# Editing a minibinder against ribosome-binding factor A

The target is ribosome-binding factor A from Candidatus Jorgensenbacteria.

Target sequence: MRSHHNEKLASVIEHELNLILVRDFNFGGAIVTILDATVSKDNLKARVRLGIIPYIKEVEAFMEIKKREREIRHKILKNTRLRAVPKLFFEIVQEQKTETA

Starting binder: MSIYEKLFIALLDFQAFLQAAAQAKEKGESSKVVKMYLKEARKAKAEVRKQLKKLEEEGDDDEETKRLIRFAKKTIKRKKPIIKEAD

Predicted structure:
Amino acid sequence: MRSHHNEKLASVIEHELNLILVRDFNFGGAIVTILDATVSKDNLKARVRLGIIPYIKEVEAFMEIKKREREIRHKILKNTRLRAVPKLFFEIVQEQKTETA
Amino acid sequence: MSIYEKLFIALLDFQAFLQAAAQAKEKGESSKVVKMYLKEARKAKAEVRKQLKKLEEEGDDDEETKRLIRFAKKTIKRKKPIIKEAD
């Protein structure tokens, strides 16, 4: 049954992921914020939506996070009581409307 | 400096002091050292709150400003400090 389990799992992941991104990454003057994390119904996948500022550093920071996905999952597993950690799918939040010049 | 720049710098300070606290804790440094960094992080967070209020009052509608406002709000709305998870 759908319960609070997915929400609790997402919360644990988001909390630990925040710590990992703060502690173990150097974003060179970029600010990386987790805007939300959601976990699929089968608990196999987590969607992590990121905000990165300034825009000029967005791609570099995003690629750095993506390439270390397995390391991040390992750290989450090591530092939490979770038995398994969903695969992390990182997304950049796109809120833009093309501004008319 | 613009309000935008002050807010951005405050967020960078917040991030840097949290990083220092987290790294100090991981390395097994004294709780006094960790608490020192967390105190500086709280000061930076207060500055974030101050500049965020000012920026919102300006009513700027450009996308970059709206993004910074949203990121700052997310940062200060965090219910549990990420360094205290082990209590």

Every structure and outcome here comes from a prediction model, and none is a laboratory measurement.

## 1. Q19K

Q19K makes the binder far less likely to bind, by the model. On the binder's first helix, Q19 rests against target V22 and hydrogen-bonds to the backbone of V22 and F25. The variant cannot be placed reliably, so losing those bonds is only a possible cause. The starting design remains the parent, the best design so far, on which the next edit is made.

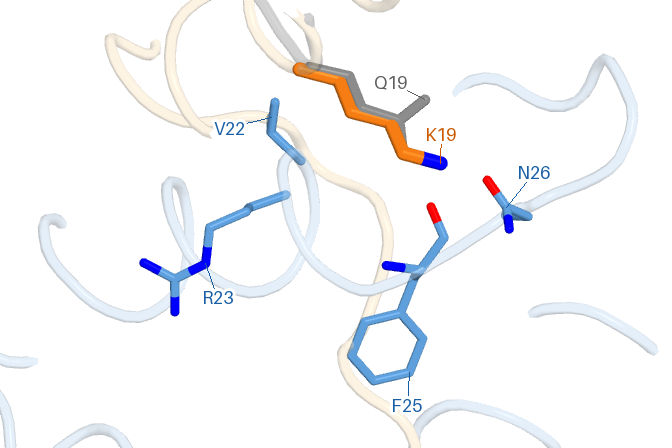
Q19K laid onto the parent's pose, with the old side chain gray, the new one orange, and target V22, R23, F25 and N26 blue. Only one of the repeated predictions is pictured each time, with dashes for its possible hydrogen bonds; some don't hold up in repeat predictions, and the text doesn't count them.

## 2. R67K

With R67K, predicted binding becomes much less likely. R67, on the binder's third helix, forms a salt bridge with target E58 and a hydrogen bond to the backbone of target I52. Lysine keeps the charge with less reach, but the modelled pose is too uncertain to reveal what goes missing.

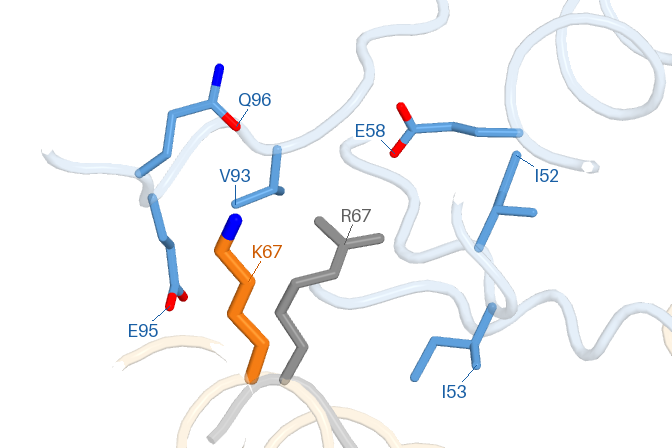
R67K laid onto the parent's pose, near target I52, I53 and E58.

## 3. F71I

F71I is more likely to bind, by the model, and becomes the parent. The phenylalanine covers target strand residues L35, G51, I52 and I53, while isoleucine keeps G51 and I53. Binder Q15 and R67 gain hydrogen bonds to the target backbone at V32 and V93, respectively. A compact, branched side chain may let both helices settle better against the strands.

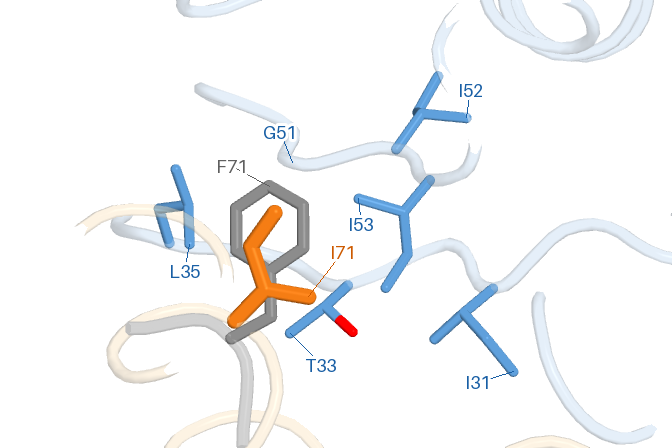
F71I beside target L35, G51, I52 and I53.

## 4. I71M

The model finds I71M far less likely to bind, so isoleucine stays. Binder I71 lies against target G51 and I53, whereas the methionine variant has no dependable pose. Being hydrophobic seems insufficient here: methionine is more flexible than isoleucine or phenylalanine and may offer a less definite shape.

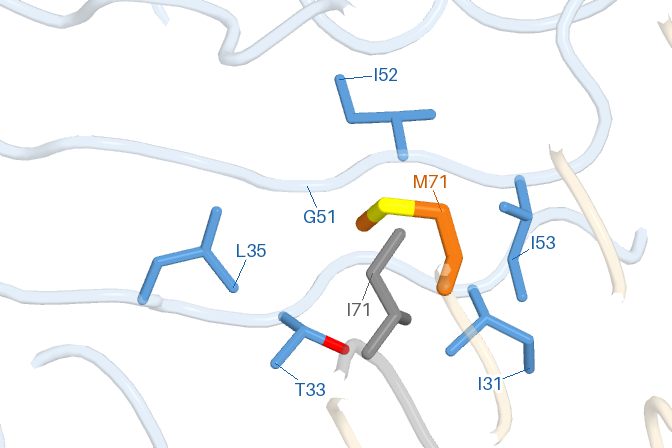
I71M near target T33, G51 and I53.

## 5. K74N

K74N leaves the predicted chance of binding about the same and is not kept. On the binder's third helix, K74 touches target L35 and hydrogen-bonds to its backbone. Asparagine retains the contact without the bond, while binder I71 gains contacts with target T33 and I52, perhaps compensating.

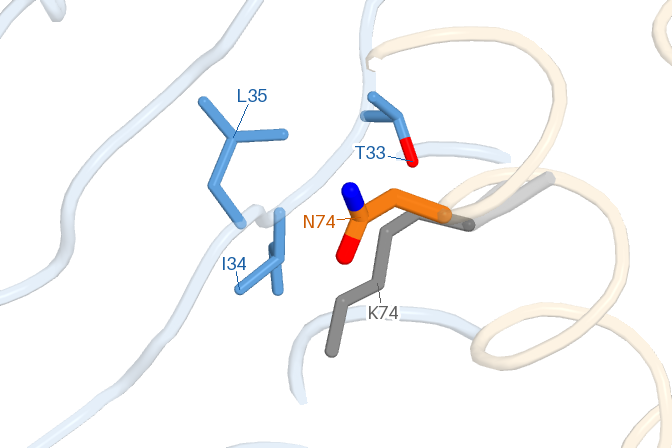
K74N beside target T33, I34 and L35.

## 6. R67K, R78L and A86L

Together, R67K, R78L and A86L make binding more likely, by the model, and all three enter the parent. Binder R78 only grazes the target, whereas L78 nestles against target E14, N18 and I34, and its backbone hydrogen-bonds to N18. Leucine plausibly suits this junction of helix and strand by burying nonpolar surface without burying a charge.

Binder K67 keeps the bonds to target I52 and E58, although the same edit fared badly in the starting design. Binder position 86 makes no lasting contact before or after. The contacts point toward L78, but no trial isolates it.

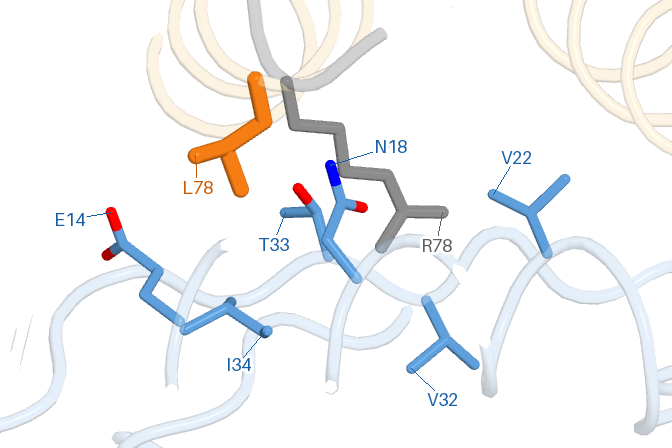
R78L among target E14, N18, T33 and I34.

## 7. L12Y, Q19E and R70I

Combining L12Y, Q19E and R70I gives a design the model considers far less likely to bind. Binder Y12 touches target G29 and I31, as leucine does. Binder E19 loses the bonds to the backbone of target V22 and F25, probably because glutamate, unlike glutamine, cannot donate hydrogen bonds. R70I removes a positive charge near target R49 but gives up most contact with target L35. Any of the three could contribute.

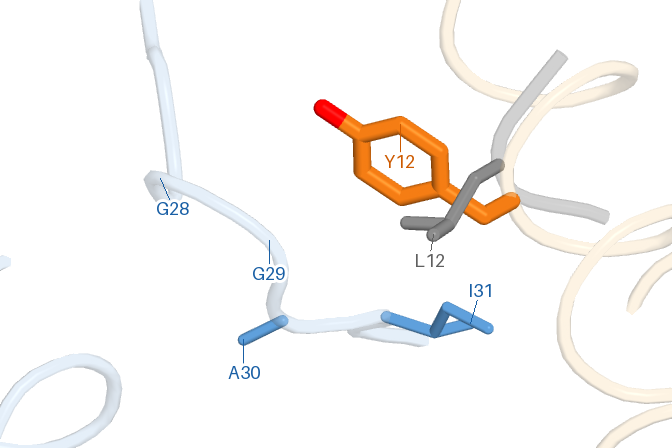
L12Y beside target G28, G29, A30 and I31.

## 8. E63A, K79R and I82T

After E63A, K79R and I82T, binding is about as likely as before, by the model, and the parent stays. Binder A63 largely loses target E95. Binder R79 trades a hydrogen bond to target N18 for one to the backbone of target V32. Binder T82 replaces packing against target N18 and L19 with a hydrogen bond to N18. These gains and losses may cancel.

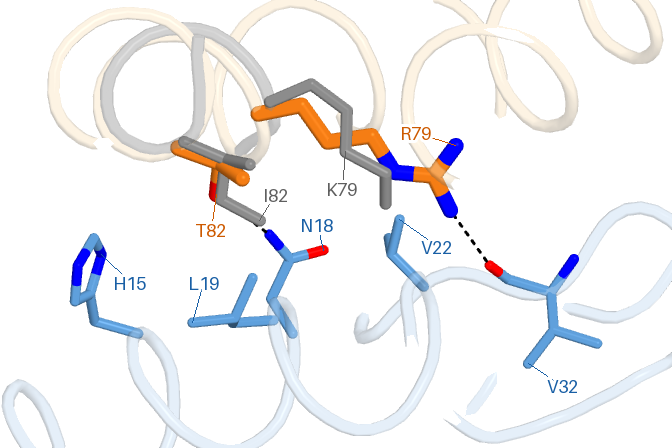
K79R and I82T near target N18, L19, V22 and V32.

## 9. I82A

I82A is predicted to be less likely to bind. Near the end of the binder's third helix, I82 leans on target helix residues N18 and L19, which alanine scarcely reaches. Binder K74 also loses its bond to target L35. Unlike the threonine in trial 8, alanine offers no hydrogen bond in exchange for lost bulk, which may explain the difference.

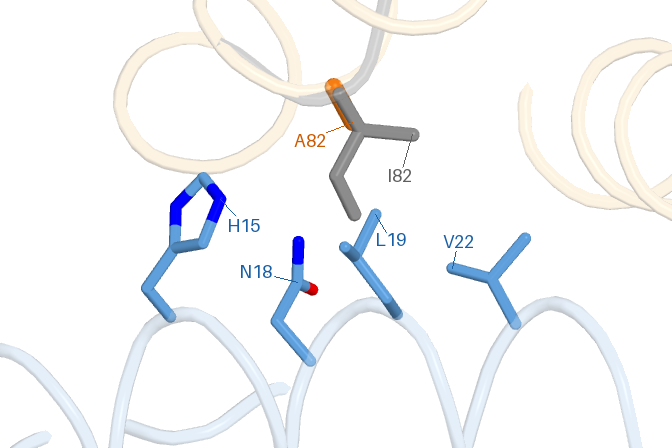
I82A facing target H15, N18, L19 and V22.

## 10. E63N, P81N and E85A

The model sees little change with E63N, P81N and E85A, and none is carried forward. Binder N63 still meets target E95. The hydrogen bond from binder E85 to target H15 disappears, but binder N81 supplies one where proline only makes contact. The histidine seems to accept either partner.

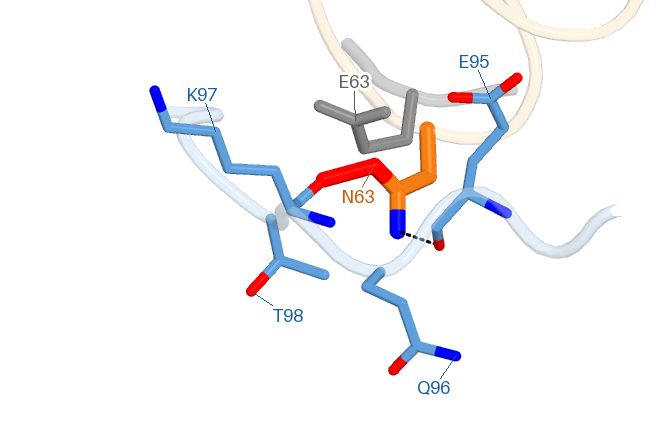
E63N near target E95, Q96, K97 and T98.

## 11. L18F, I71F and P81L

L18F, I71F and P81L leave the design much less likely to bind, by the model. Binder F18 still touches target V22, while binder L81 mostly loses target H15. Binder F71 adds target L35 to its contacts, yet binder Q15 loses target I31 and binder L78 loses its hydrogen bond to target N18. This fits the earlier preference for isoleucine at 71, though the three effects cannot be separated.

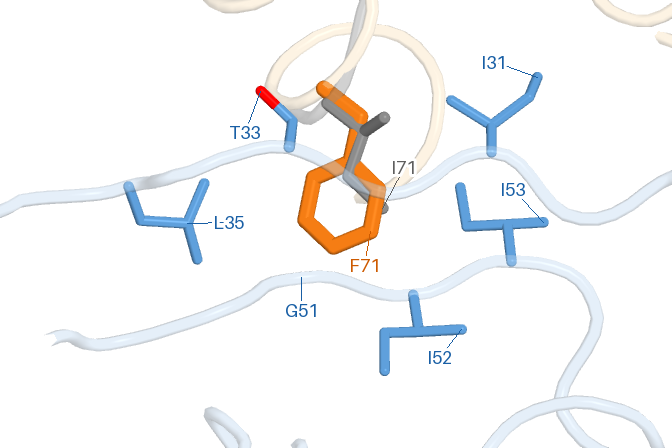
I71F against target T33, L35, G51, I52 and I53.

## 12. K66R

K66R is about as likely to bind as the parent, by the model, and is set aside. Binder K66 has no steady partner, and arginine only brushes target E95 and K97. Binder R70 gains a salt bridge with target E95, but such pairs at an interface's edge often add little because water competes for both charges.

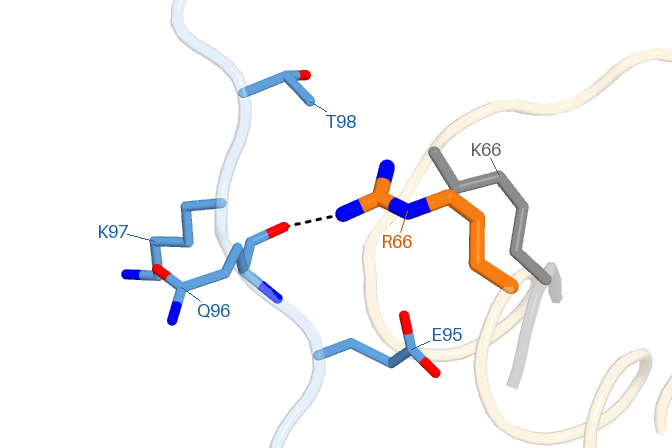
K66R near target E95 and K97.

## 13. Q19K

On the current parent, Q19K hardly alters the predicted likelihood of binding, and glutamine stays. Lysine keeps contact with target V22 and hydrogen-bonds to the target backbone at R23 and F25, instead of V22 and F25. Both side chains can donate to backbone carbonyls. The contrast with trial 1 suggests that the edits kept since then help the interface tolerate this exchange.

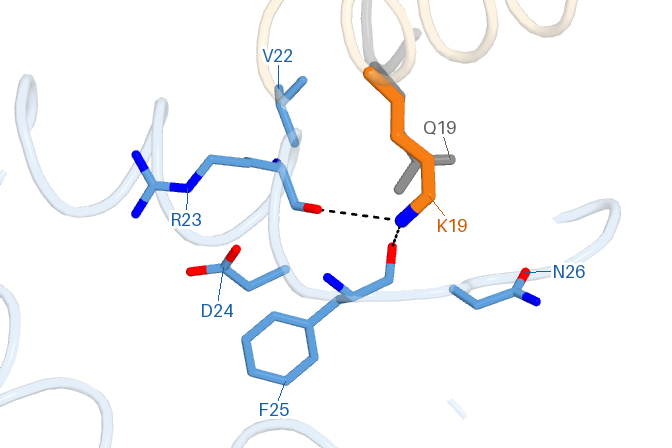
Q19K beside target V22, R23 and F25.

## 14. L11Y

Binding becomes less likely with L11Y, by the model. On the binder's first helix, either side chain touches target I31, but with tyrosine the neighbouring binder residues L12 and Q15 lose their contacts with it. The larger ring may crowd a spot that several side chains otherwise share.

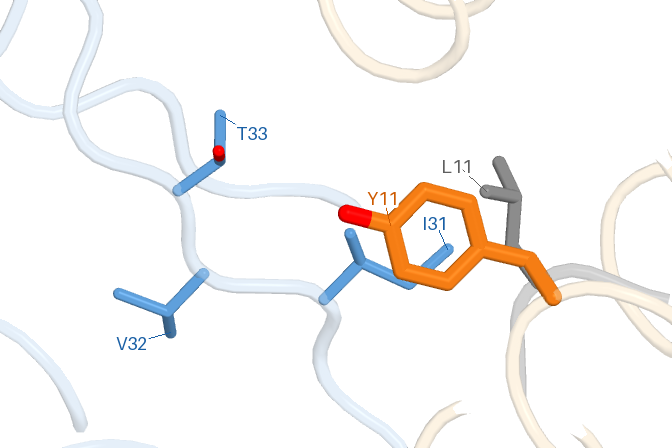
L11Y beside target I31, V32 and T33.

## 15. Q15L, Q23E and I82S

With Q15L, Q23E and I82S, the model judges binding far less likely. Binder L15 meets target V22, giving up glutamine's contact with target I31 and its hydrogen bond to the A30 backbone. Binder E23 loses the bond to the backbone of target R23, and binder S82 loses target N18 and L19. The pose shifts, plausibly because both helices lose anchors at once.

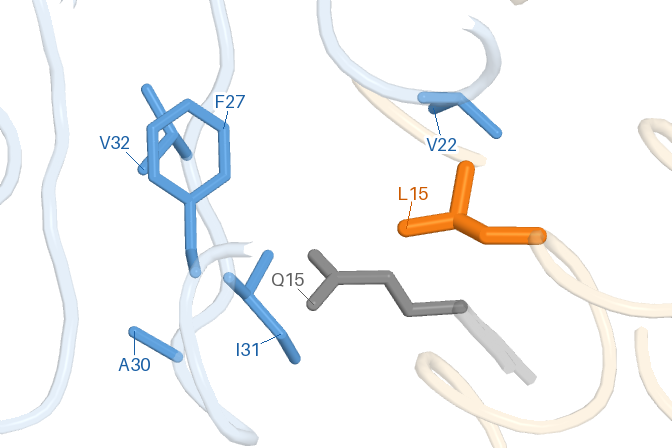
Q15L near target V22, A30 and I31.

## 16. F8T, A22L and E26Q

F8T, A22L and E26Q leave the modelled chance of binding essentially unchanged, so the parent stands. Binder T8 gives up most of phenylalanine's contact with target I31, I53 and P54. E26Q removes a salt bridge with target R23, along with a like-charge encounter with target D24. Binder L22 reaches beyond target R23 to L19 and V22, and this added packing may offset the losses.

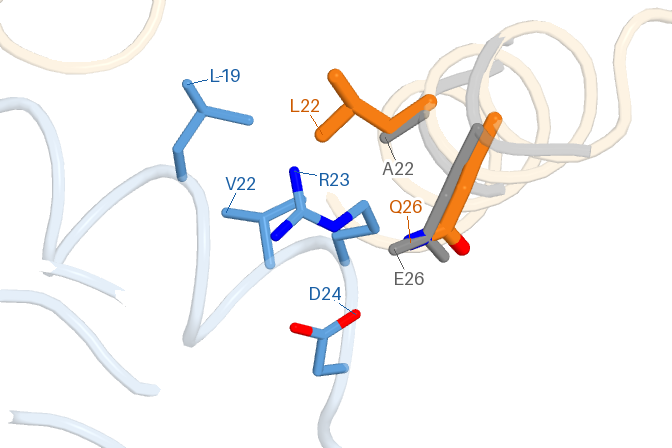
A22L and E26Q beside target L19, V22, R23 and D24.

## 17. Q19V, P81N and E85Q

A design with Q19V, P81N and E85Q is far less likely to bind, by the model. Binder V19 touches target V22, but its side chain cannot hydrogen-bond, and binder Q23 also loses its bond to target R23. Binder N81 only skims target H15, while binder Q85 keeps the bond to it. The lost backbone bonds are a plausible, unproven cause.

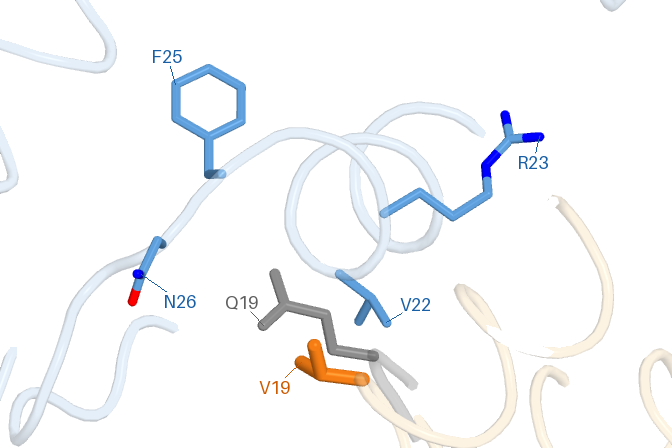
Q19V near target V22, R23, F25 and N26.

## What this target wants

The best design comes from trial 6 and carries R67K, F71I, R78L and A86L. By the model, it is far more likely to bind than the starting design, and its interface is predicted with confidence.

Final binder: MSIYEKLFIALLDFQAFLQAAAQAKEKGESSKVVKMYLKEARKAKAEVRKQLKKLEEEGDDDEETKKLIRIAKKTIKLKKPIIKELD

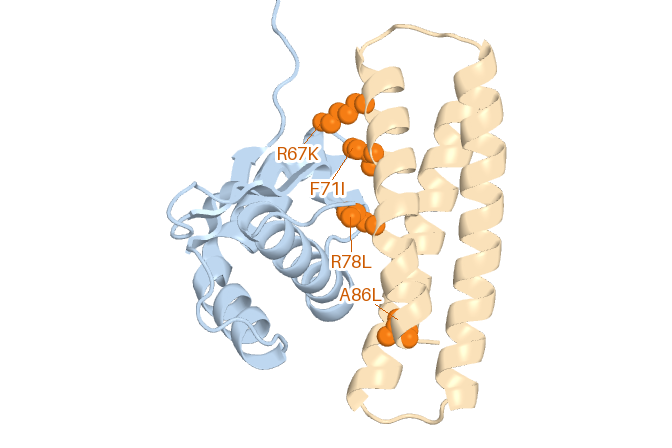
The final complex, with the target pale blue, the binder pale orange and side chains that differ from the start as orange spheres.

On the binder's first helix, the predictions favor hydrogen-bond donors facing the target backbone: Q15 to target A30, Q19 to target V22 and F25, and Q23 to target R23. They also favor leucine over tyrosine at binder position 11, against target I31.

On the third helix, they favor branched hydrophobic side chains: I71 on the target strands around G51 and I53, L78 between target N18 and I34, and I82 against target N18 and L19. A positive residue at binder position 67 pairs with target E58. Binder positions 63, 66, 74 and 85 appear more tolerant.

The predictions discourage methionine at 71 and alanine at 82. Less certainly, because these edits come in groups, they discourage serine at 82 and replacing the three glutamines with acidic or nonpolar residues. Lysine at 19 or 67 depends on the rest of the binder, so it needs judging afresh in each parent.